The target is a DUF1488 domain-containing protein from Caballeronia.

Target sequence: MTSKLSIHATISADRASVSFVAFSREQAIQCNITRKALEQCFWAPAGASDERLLKALSDGYERISARVHRKFLAHPSSSVHLDVIDFSS

Starting binder: SRLERLVRKAERKVRKNPEDPKKIKKYLTKLFKDLGVRAEFDAKKNKKGRVVIFFTVYMPKGAYVTGDYDDVERALRYITSFARLAVKMAQ

All structures and binding outcomes described here are computed predictions, not measurements.

## Trial 1: Tyr64→Pro + Phe82→Gln

Tyr64, on the binder's third strand, lies against target His8 and shares backbone hydrogen bonding with it. Phe82, on the binder's third helix, contacts target Leu5, Phe23 and Ala28. Following these mutations, the binder is predicted to bind far more weakly than the starting design, which remains the incumbent, the best so far.

The variant cannot be placed reliably on the target. Either mutation could be responsible: proline lacks the backbone NH used in strand pairing, and glutamine brings a polar amide to a hydrophobic patch.

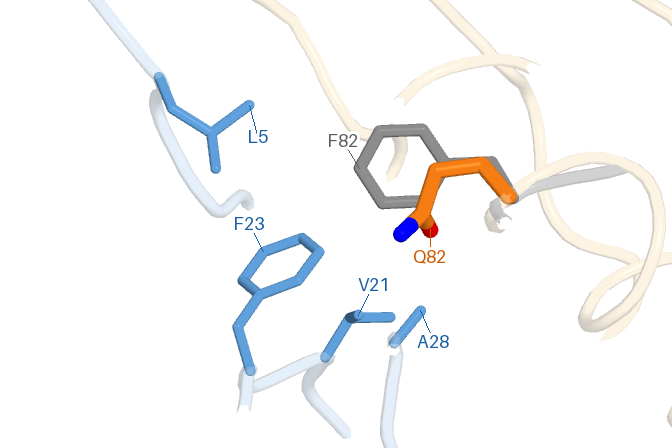
Phe82→Gln overlaid on the earlier pose, with the old side chain gray, the new one orange, and target Leu5, Val21, Phe23 and Ala28 blue. These views use one predicted model apiece and draw its polar contacts as dashes; only those that persist from model to model count as bonds in the text.

## Trial 2: Tyr64→Ser

Binder Tyr64 now changes alone, giving up the ring that rests on target His8. The computed verdict is that binding worsens.

No dependable pose emerges. Serine can still make backbone hydrogen bonds, so the loss suggests that the tyrosine side chain itself matters, through packing or through its preference for strands.

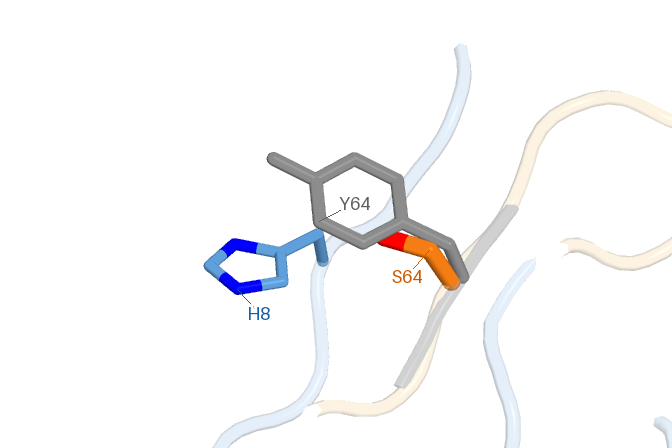
Tyr64→Ser beside target His8.

## Trial 3: Phe82→Tyr + Lys88→Arg

Both positions lie on the binder's third helix, Phe82 against target Leu5, Phe23 and Ala28, and Lys88 against target Ser78. If this pair goes ahead, the incumbent is expected to be the better binder by far.

The modelled placement is too uncertain to read contacts from. Both swaps look conservative, but burying a tyrosine hydroxyl without a partner can be expensive. That is one plausible cause, and the arginine cannot be excluded.

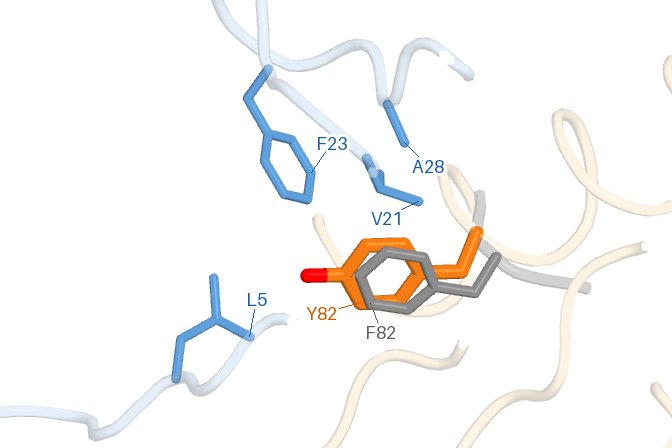
Phe82→Tyr among target Leu5, Val21, Phe23 and Ala28.

## Trial 4: Gly62→Glu + Tyr78→Arg

Binder Gly62, on the third strand, grazes target Thr10, while binder Tyr78 reaches from the helix to target Leu5, Phe23 and Glu26. Predicted affinity for this pair is compromised.

There is no trustworthy structure to inspect. Arginine might seem a good partner for target Glu26, but it probably replaces an aromatic ring poorly against the two hydrophobic residues. Losing glycine's backbone freedom could also contribute.

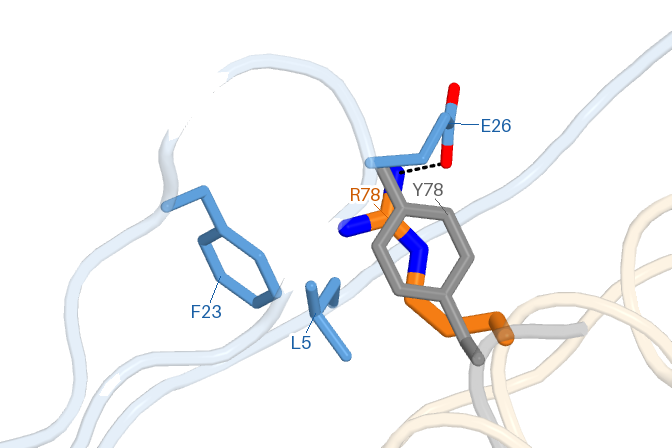
Tyr78→Arg near target Leu5, Phe23 and Glu26.

## Trial 5: Lys61→Asp

Lys61 sits in the binder loop just before the third strand and only brushes target Thr10. Following Lys61→Asp, the binder is predicted to bind far more strongly, and it becomes the incumbent.

Asp61 itself makes only glancing contact with target Thr10, Ser19 and Gln30. Elsewhere, binder Met59 and Phe82 now reach target Val21, and binder Ala63 meets target Thr10. Packing of binder Val65 on target Ile7 and binder Thr66 on target His8 is lost, as is the salt bridge from binder Arg74 to target Glu26. The shorter, oppositely charged side chain may help the loop settle, though its own contacts do not explain so large a gain.

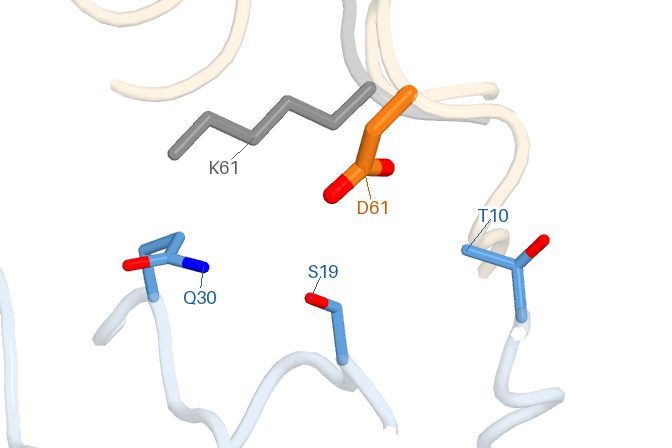
Lys61→Asp with target Thr10, Ser19 and Gln30.

## Trial 6: Val65→Trp + Tyr69→Gln

On the third strand of the binder, which now carries Asp61, Val65 contacts target Leu5 and Val21, and Tyr69 lies along target Ser3, Lys4 and Leu5. The predicted verdict is much worse binding.

The complex has no convincing arrangement. Tryptophan is far bulkier than valine and may hold the two surfaces apart, although this trial cannot separate that effect from the loss of the tyrosine.

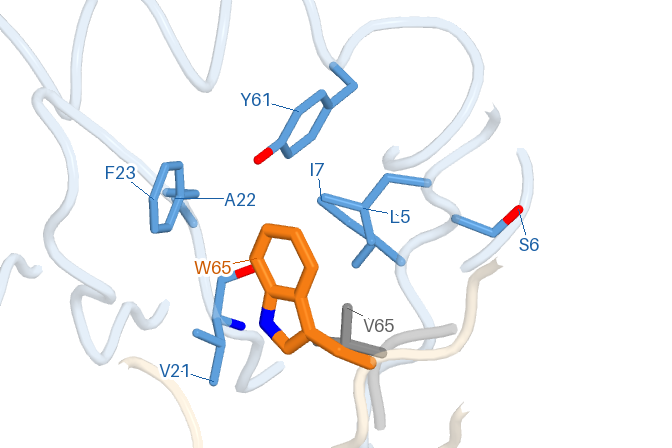
Val65→Trp amid target Leu5, Ser6, Ile7, Val21, Ala22, Phe23 and Tyr61.

## Trial 7: Tyr64→Val + Arg77→Gly

Binder Tyr64 pairs with target His8, and Arg77, on the binder's helix, forms a salt bridge with target Glu26. If both are replaced, the incumbent is predicted to remain much the stronger binder.

With the pose unresolved, the reasons are inferences. Valine suits a strand but offers the histidine no ring, while glycine removes the salt bridge and tends to destabilize a helix.

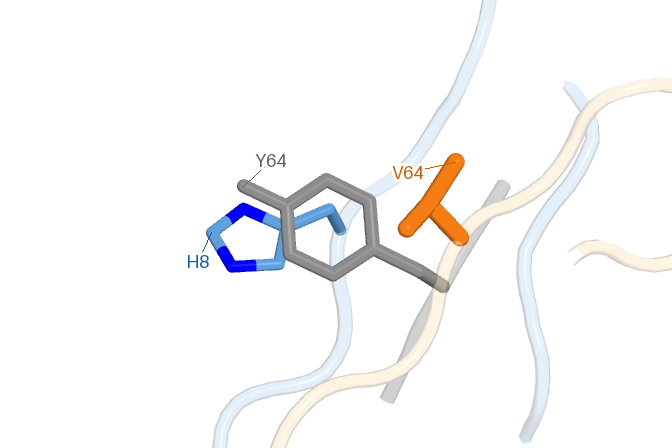
Tyr64→Val next to target His8.

## Trial 8: Gly67→Asn + Asp70→Glu

Gly67, on the binder's third strand, lightly touches target Lys4 and Leu5. Asp70, in the following loop, just reaches target Met1 and Ser3. Computed affinity for this pair is severely compromised.

No reliable pose is found, and such faint original contacts do not explain the drop. Asparagine may fit badly where the strands run close, or the longer glutamate may disturb the loop.

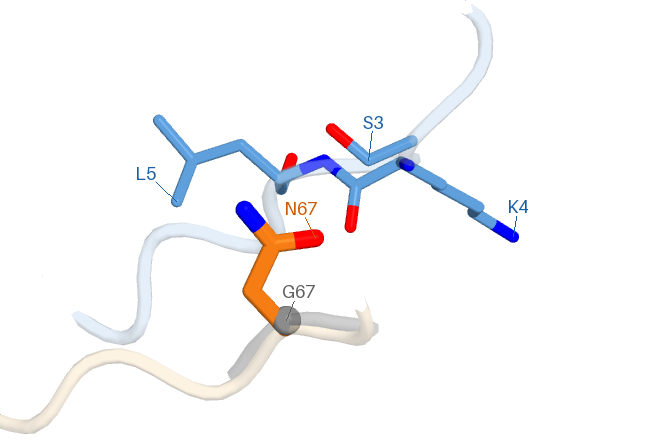
Gly67→Asn opposite target Ser3, Lys4 and Leu5.

## Trial 9: Ala63→Leu + Ser81→Trp

Two small binder residues grow: Ala63, on the strand against target Thr10, and Ser81, which hydrogen-bonds from the helix to the backbone of target Ala28. Following these mutations, the binder is expected to bind far more weakly.

Its position on the target becomes uncertain. A serine that reaches the opposing backbone implies a narrow gap, which tryptophan would probably overfill. Leucine may add crowding of its own.

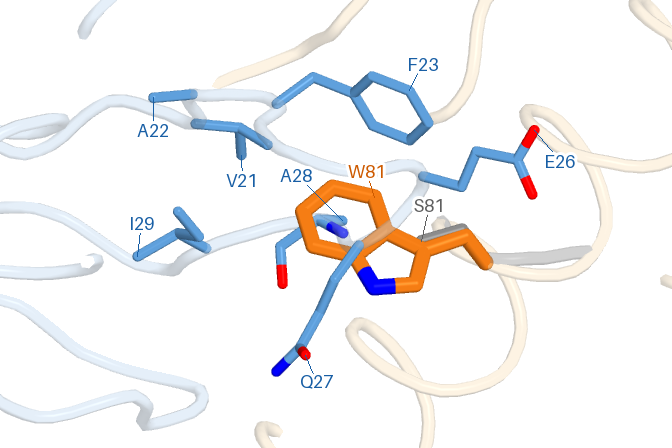
Ser81→Trp overlaid on the earlier pose, with target Val21 to Phe23 and Glu26 to Ile29.

## Trial 10: Thr66→Leu

Thr66, midway along the binder's third strand, pairs through its backbone with target Ser6. The verdict on modelled binding is a large decline.

Leu66 keeps that pairing, but other contacts disappear: binder Ala63 with target Thr10, binder Leu85 with target Ile29, and the hydrogen bond from binder Lys88 to target Ser78. Threonine branches at its beta carbon, which favors an extended backbone, so it may hold the strand in a shape that seats the rest of the binder.

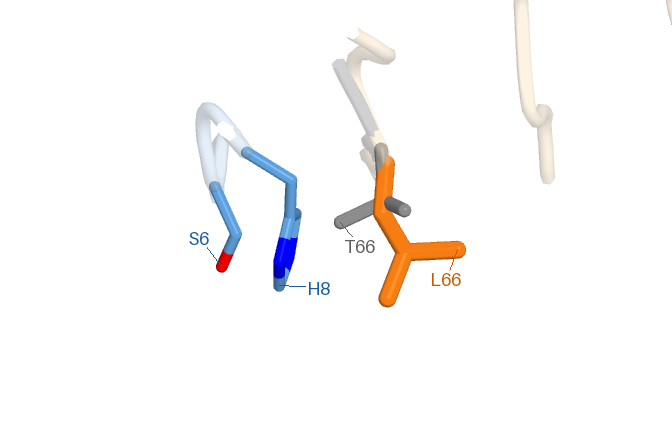
Thr66→Leu alongside target Ser6 and His8.

## Trial 11: Gly67→Ser

Binder Gly67, in marginal contact with target Lys4 and Leu5, acquires a small side chain. If this mutation goes ahead, the incumbent is roughly matched in predicted binding, so glycine stays.

Ser67 hydrogen-bonds to the backbone of target Lys4 and rests on Leu5. Binder Val65 gains target Phe23, and the binder's Arg74 salt bridge returns. However, binder Phe55 and Ala63 lose their packing, and binder Asp68 loses its backbone pairing with target Lys4. The gains and losses appear to cancel.

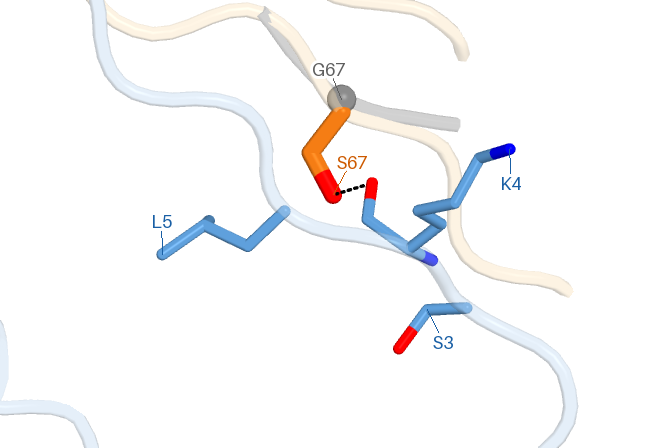
Gly67→Ser facing target Ser3, Lys4 and Leu5.

## Trial 12: Thr66→Leu + Ser81→Ile

Binder Thr66 and Ser81 hydrogen-bond to the target backbone, at Ser6 and Ala28 respectively. Expected affinity for this pair is greatly reduced.

The variant has no credible pose. Isoleucine lacks serine's hydroxyl, but Thr66→Leu is already very costly alone, so the result says little about position 81.

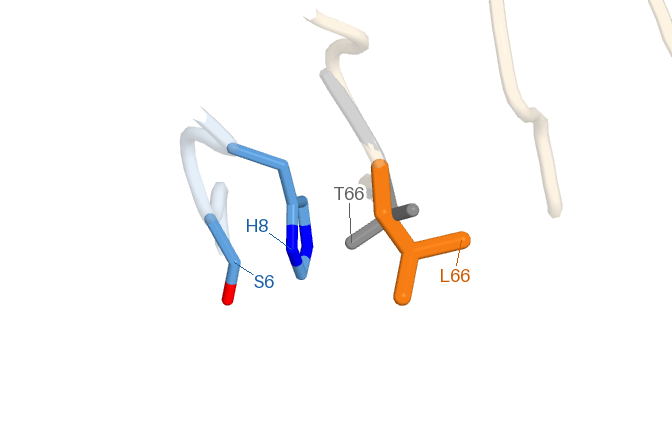
Thr66→Leu overlaid on the earlier pose, beside target Ser6 and His8.

## Trial 13: Leu85→His + Met89→Gln

Near the end of the binder's third helix, Leu85 covers target Val21, Ala28, Ile29 and Gln30, and Met89 also leans on Gln30. Following these mutations, predicted binding is far weaker.

His85 retains only target Ala28 and Gln30, and Gln89 hardly reaches Gln30. Binder Phe82 loses target Leu5 and Ala28. Two more polar side chains probably loosen the helix's hydrophobic packing, and new hydrogen bonding from binder Asp70 to target Thr2 does not compensate.

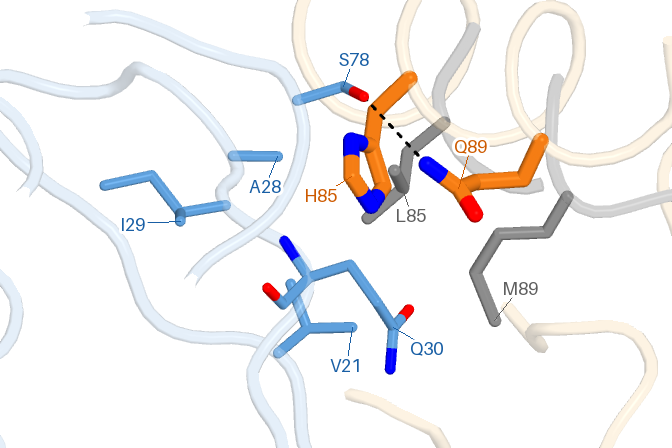
Leu85→His + Met89→Gln with target Val21, Ala28, Ile29, Gln30 and Ser78.

## Trial 14: Leu85→His

Binder Leu85 changes alone over target Val21, Ala28, Ile29 and Gln30. The computed verdict is again much worse binding.

His85 gains a hydrogen bond to target Gln30 but leaves Val21 and Ile29, and binder Lys88 loses its bond to target Ser78. This mutation is therefore enough for a large loss without Met89→Gln. A new polar contact seems a poor exchange for leucine's nonpolar fit.

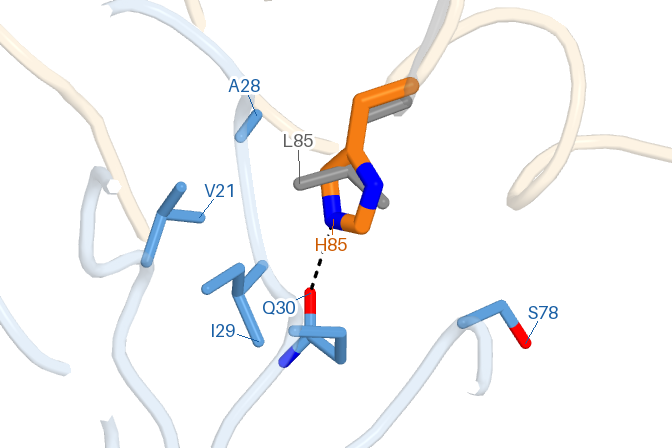
Leu85→His near target Val21, Ala28, Ile29, Gln30 and Ser78.

## Trial 15: Tyr69→Asp

Tyr69 ends the binder's third strand, spread across target Ser3, Lys4 and Leu5. If aspartate takes its place, the variant is predicted to bind about as well as the incumbent, which is retained.

Asp69 touches and hydrogen-bonds to target Ser3. Binder Phe82 loses much of its packing, while binder Val65 picks up target Phe23. The tyrosine ring appears dispensable, perhaps because a polar contact serves equally well at this edge of the interface.

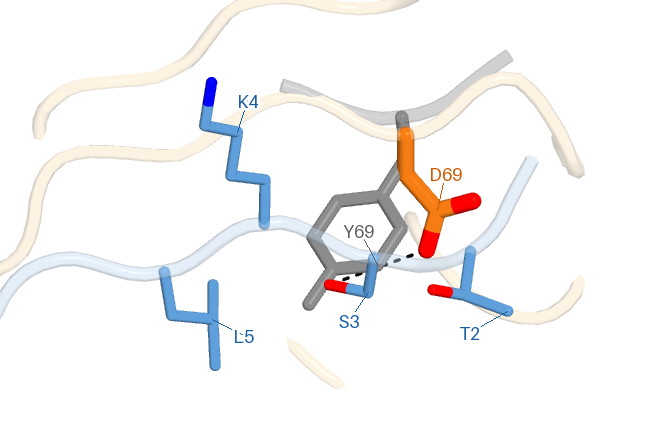
Tyr69→Asp along target Thr2, Ser3, Lys4 and Leu5.

## Trial 16: Asp68→Glu + Phe82→Leu

Binder Asp68, on the third strand, pairs with the backbone of target Lys4. Binder Phe82 sits against target Leu5, Val21, Phe23 and Ala28. Predicted affinity for this pair is improved, and both mutations join Asp61 in the new incumbent.

Glu68 keeps the backbone pairing, and Leu82 contacts just target Phe23 and Ala28. Binder Val65 gains target Phe23, and binder Arg74 regains its salt bridge with target Glu26. Leucine, smaller but still hydrophobic, may let the helix sit better, although neither mutation is tested alone.

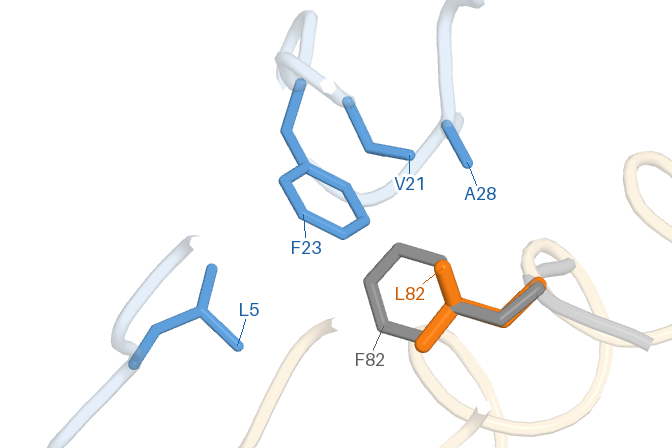
Phe82→Leu among target Leu5, Val21, Phe23 and Ala28.

## Trial 17: Tyr69→Leu + Arg77→Asn

Binder Tyr69 still lies along target Ser3, Lys4 and Leu5, and binder Arg77 forms its salt bridge with target Glu26. Following these mutations, the binder is expected to bind about as strongly as before, and neither is carried forward.

Leu69 touches only target Ser3. Asn77 stays against target Glu26, with a hydrogen bond replacing the salt bridge, which suggests that a neutral polar partner can suffice here.

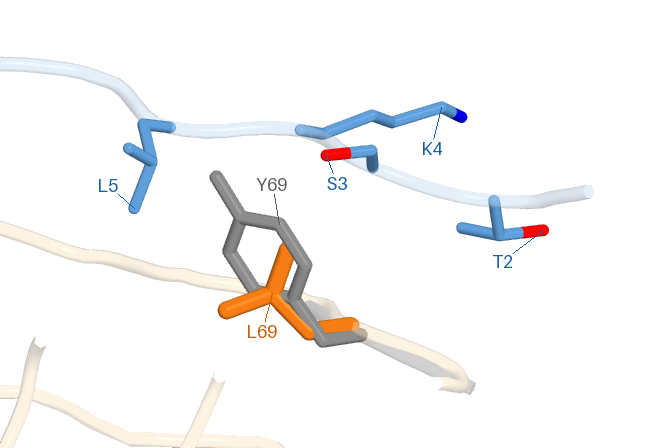
Tyr69→Leu beside target Thr2, Ser3, Lys4 and Leu5.

## Trial 18: Glu68→Ser

Binder Glu68 meets target Lys4 backbone to backbone. The verdict is that predicted binding holds roughly steady, and Glu68 stays.

Ser68 preserves the pairing, though binder Tyr69 slips off target Lys4 and Leu5. Position 68 seems to work mainly through its backbone. That hints at Leu82 as the source of the gain in trial 16, but removing Asp68 could also have helped.

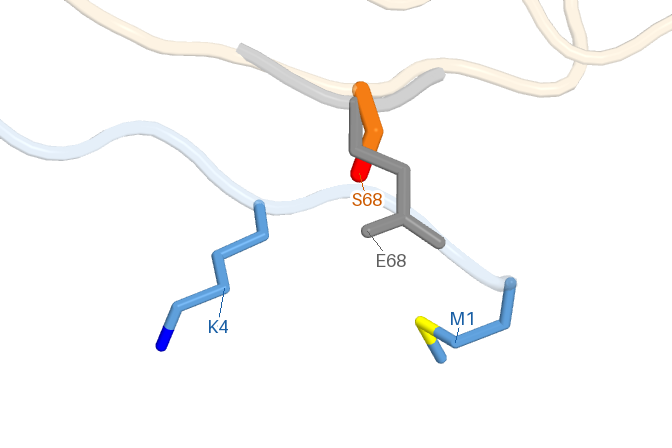
Glu68→Ser with target Met1 and Lys4.

## The resulting design

The best design in the series carries Lys61→Asp + Asp68→Glu + Phe82→Leu. It is predicted to bind far better than the start, and its interface is modelled with confidence.

Final binder: SRLERLVRKAERKVRKNPEDPKKIKKYLTKLFKDLGVRAEFDAKKNKKGRVVIFFTVYMPDGAYVTGEYDDVERALRYITSLARLAVKMAQ

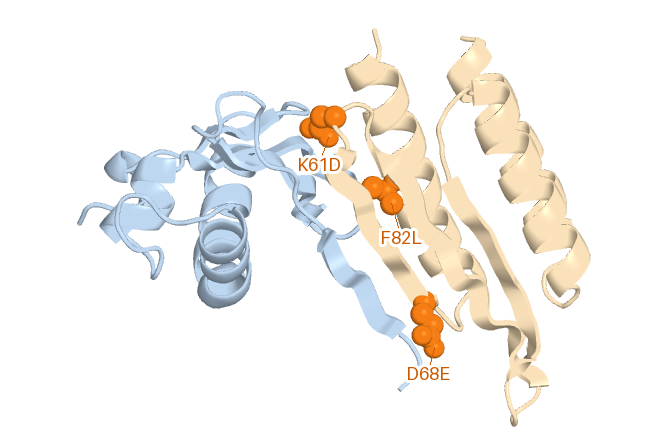
The whole final complex, with the target pale blue, the binder pale orange and the side chains that differ from the start as orange spheres.

## What this target wants

The predictions favor a binder strand paired with the target backbone at Lys4, Ser6 and His8. Along that binder strand, they prefer aromatic Tyr64, beta-branched Thr66 and, less certainly, a compact hydrophobic residue at 65. Position 67 accepts glycine or serine, and 68 and 69 tolerate varied side chains. In the preceding loop, aspartate is strongly preferred to lysine at 61.

They also favor a helix covering target Leu5, Val21, Phe23 and Ala28 with binder Tyr78, Leu82 and Leu85, of which only Leu85 is tested in isolation. Polar contacts border this patch: the binder's small Ser81 reaches the target backbone, and its Arg74 and Arg77 face target Glu26, though asparagine appears acceptable at 77.

The clearest things to avoid in the binder are serine at 64, leucine at 66 and histidine at 85. Paired mutations also argue, more tentatively, against bulk at 63, 65 and 81, added polarity at 78 and 82, proline in the strand and glycine in the helix.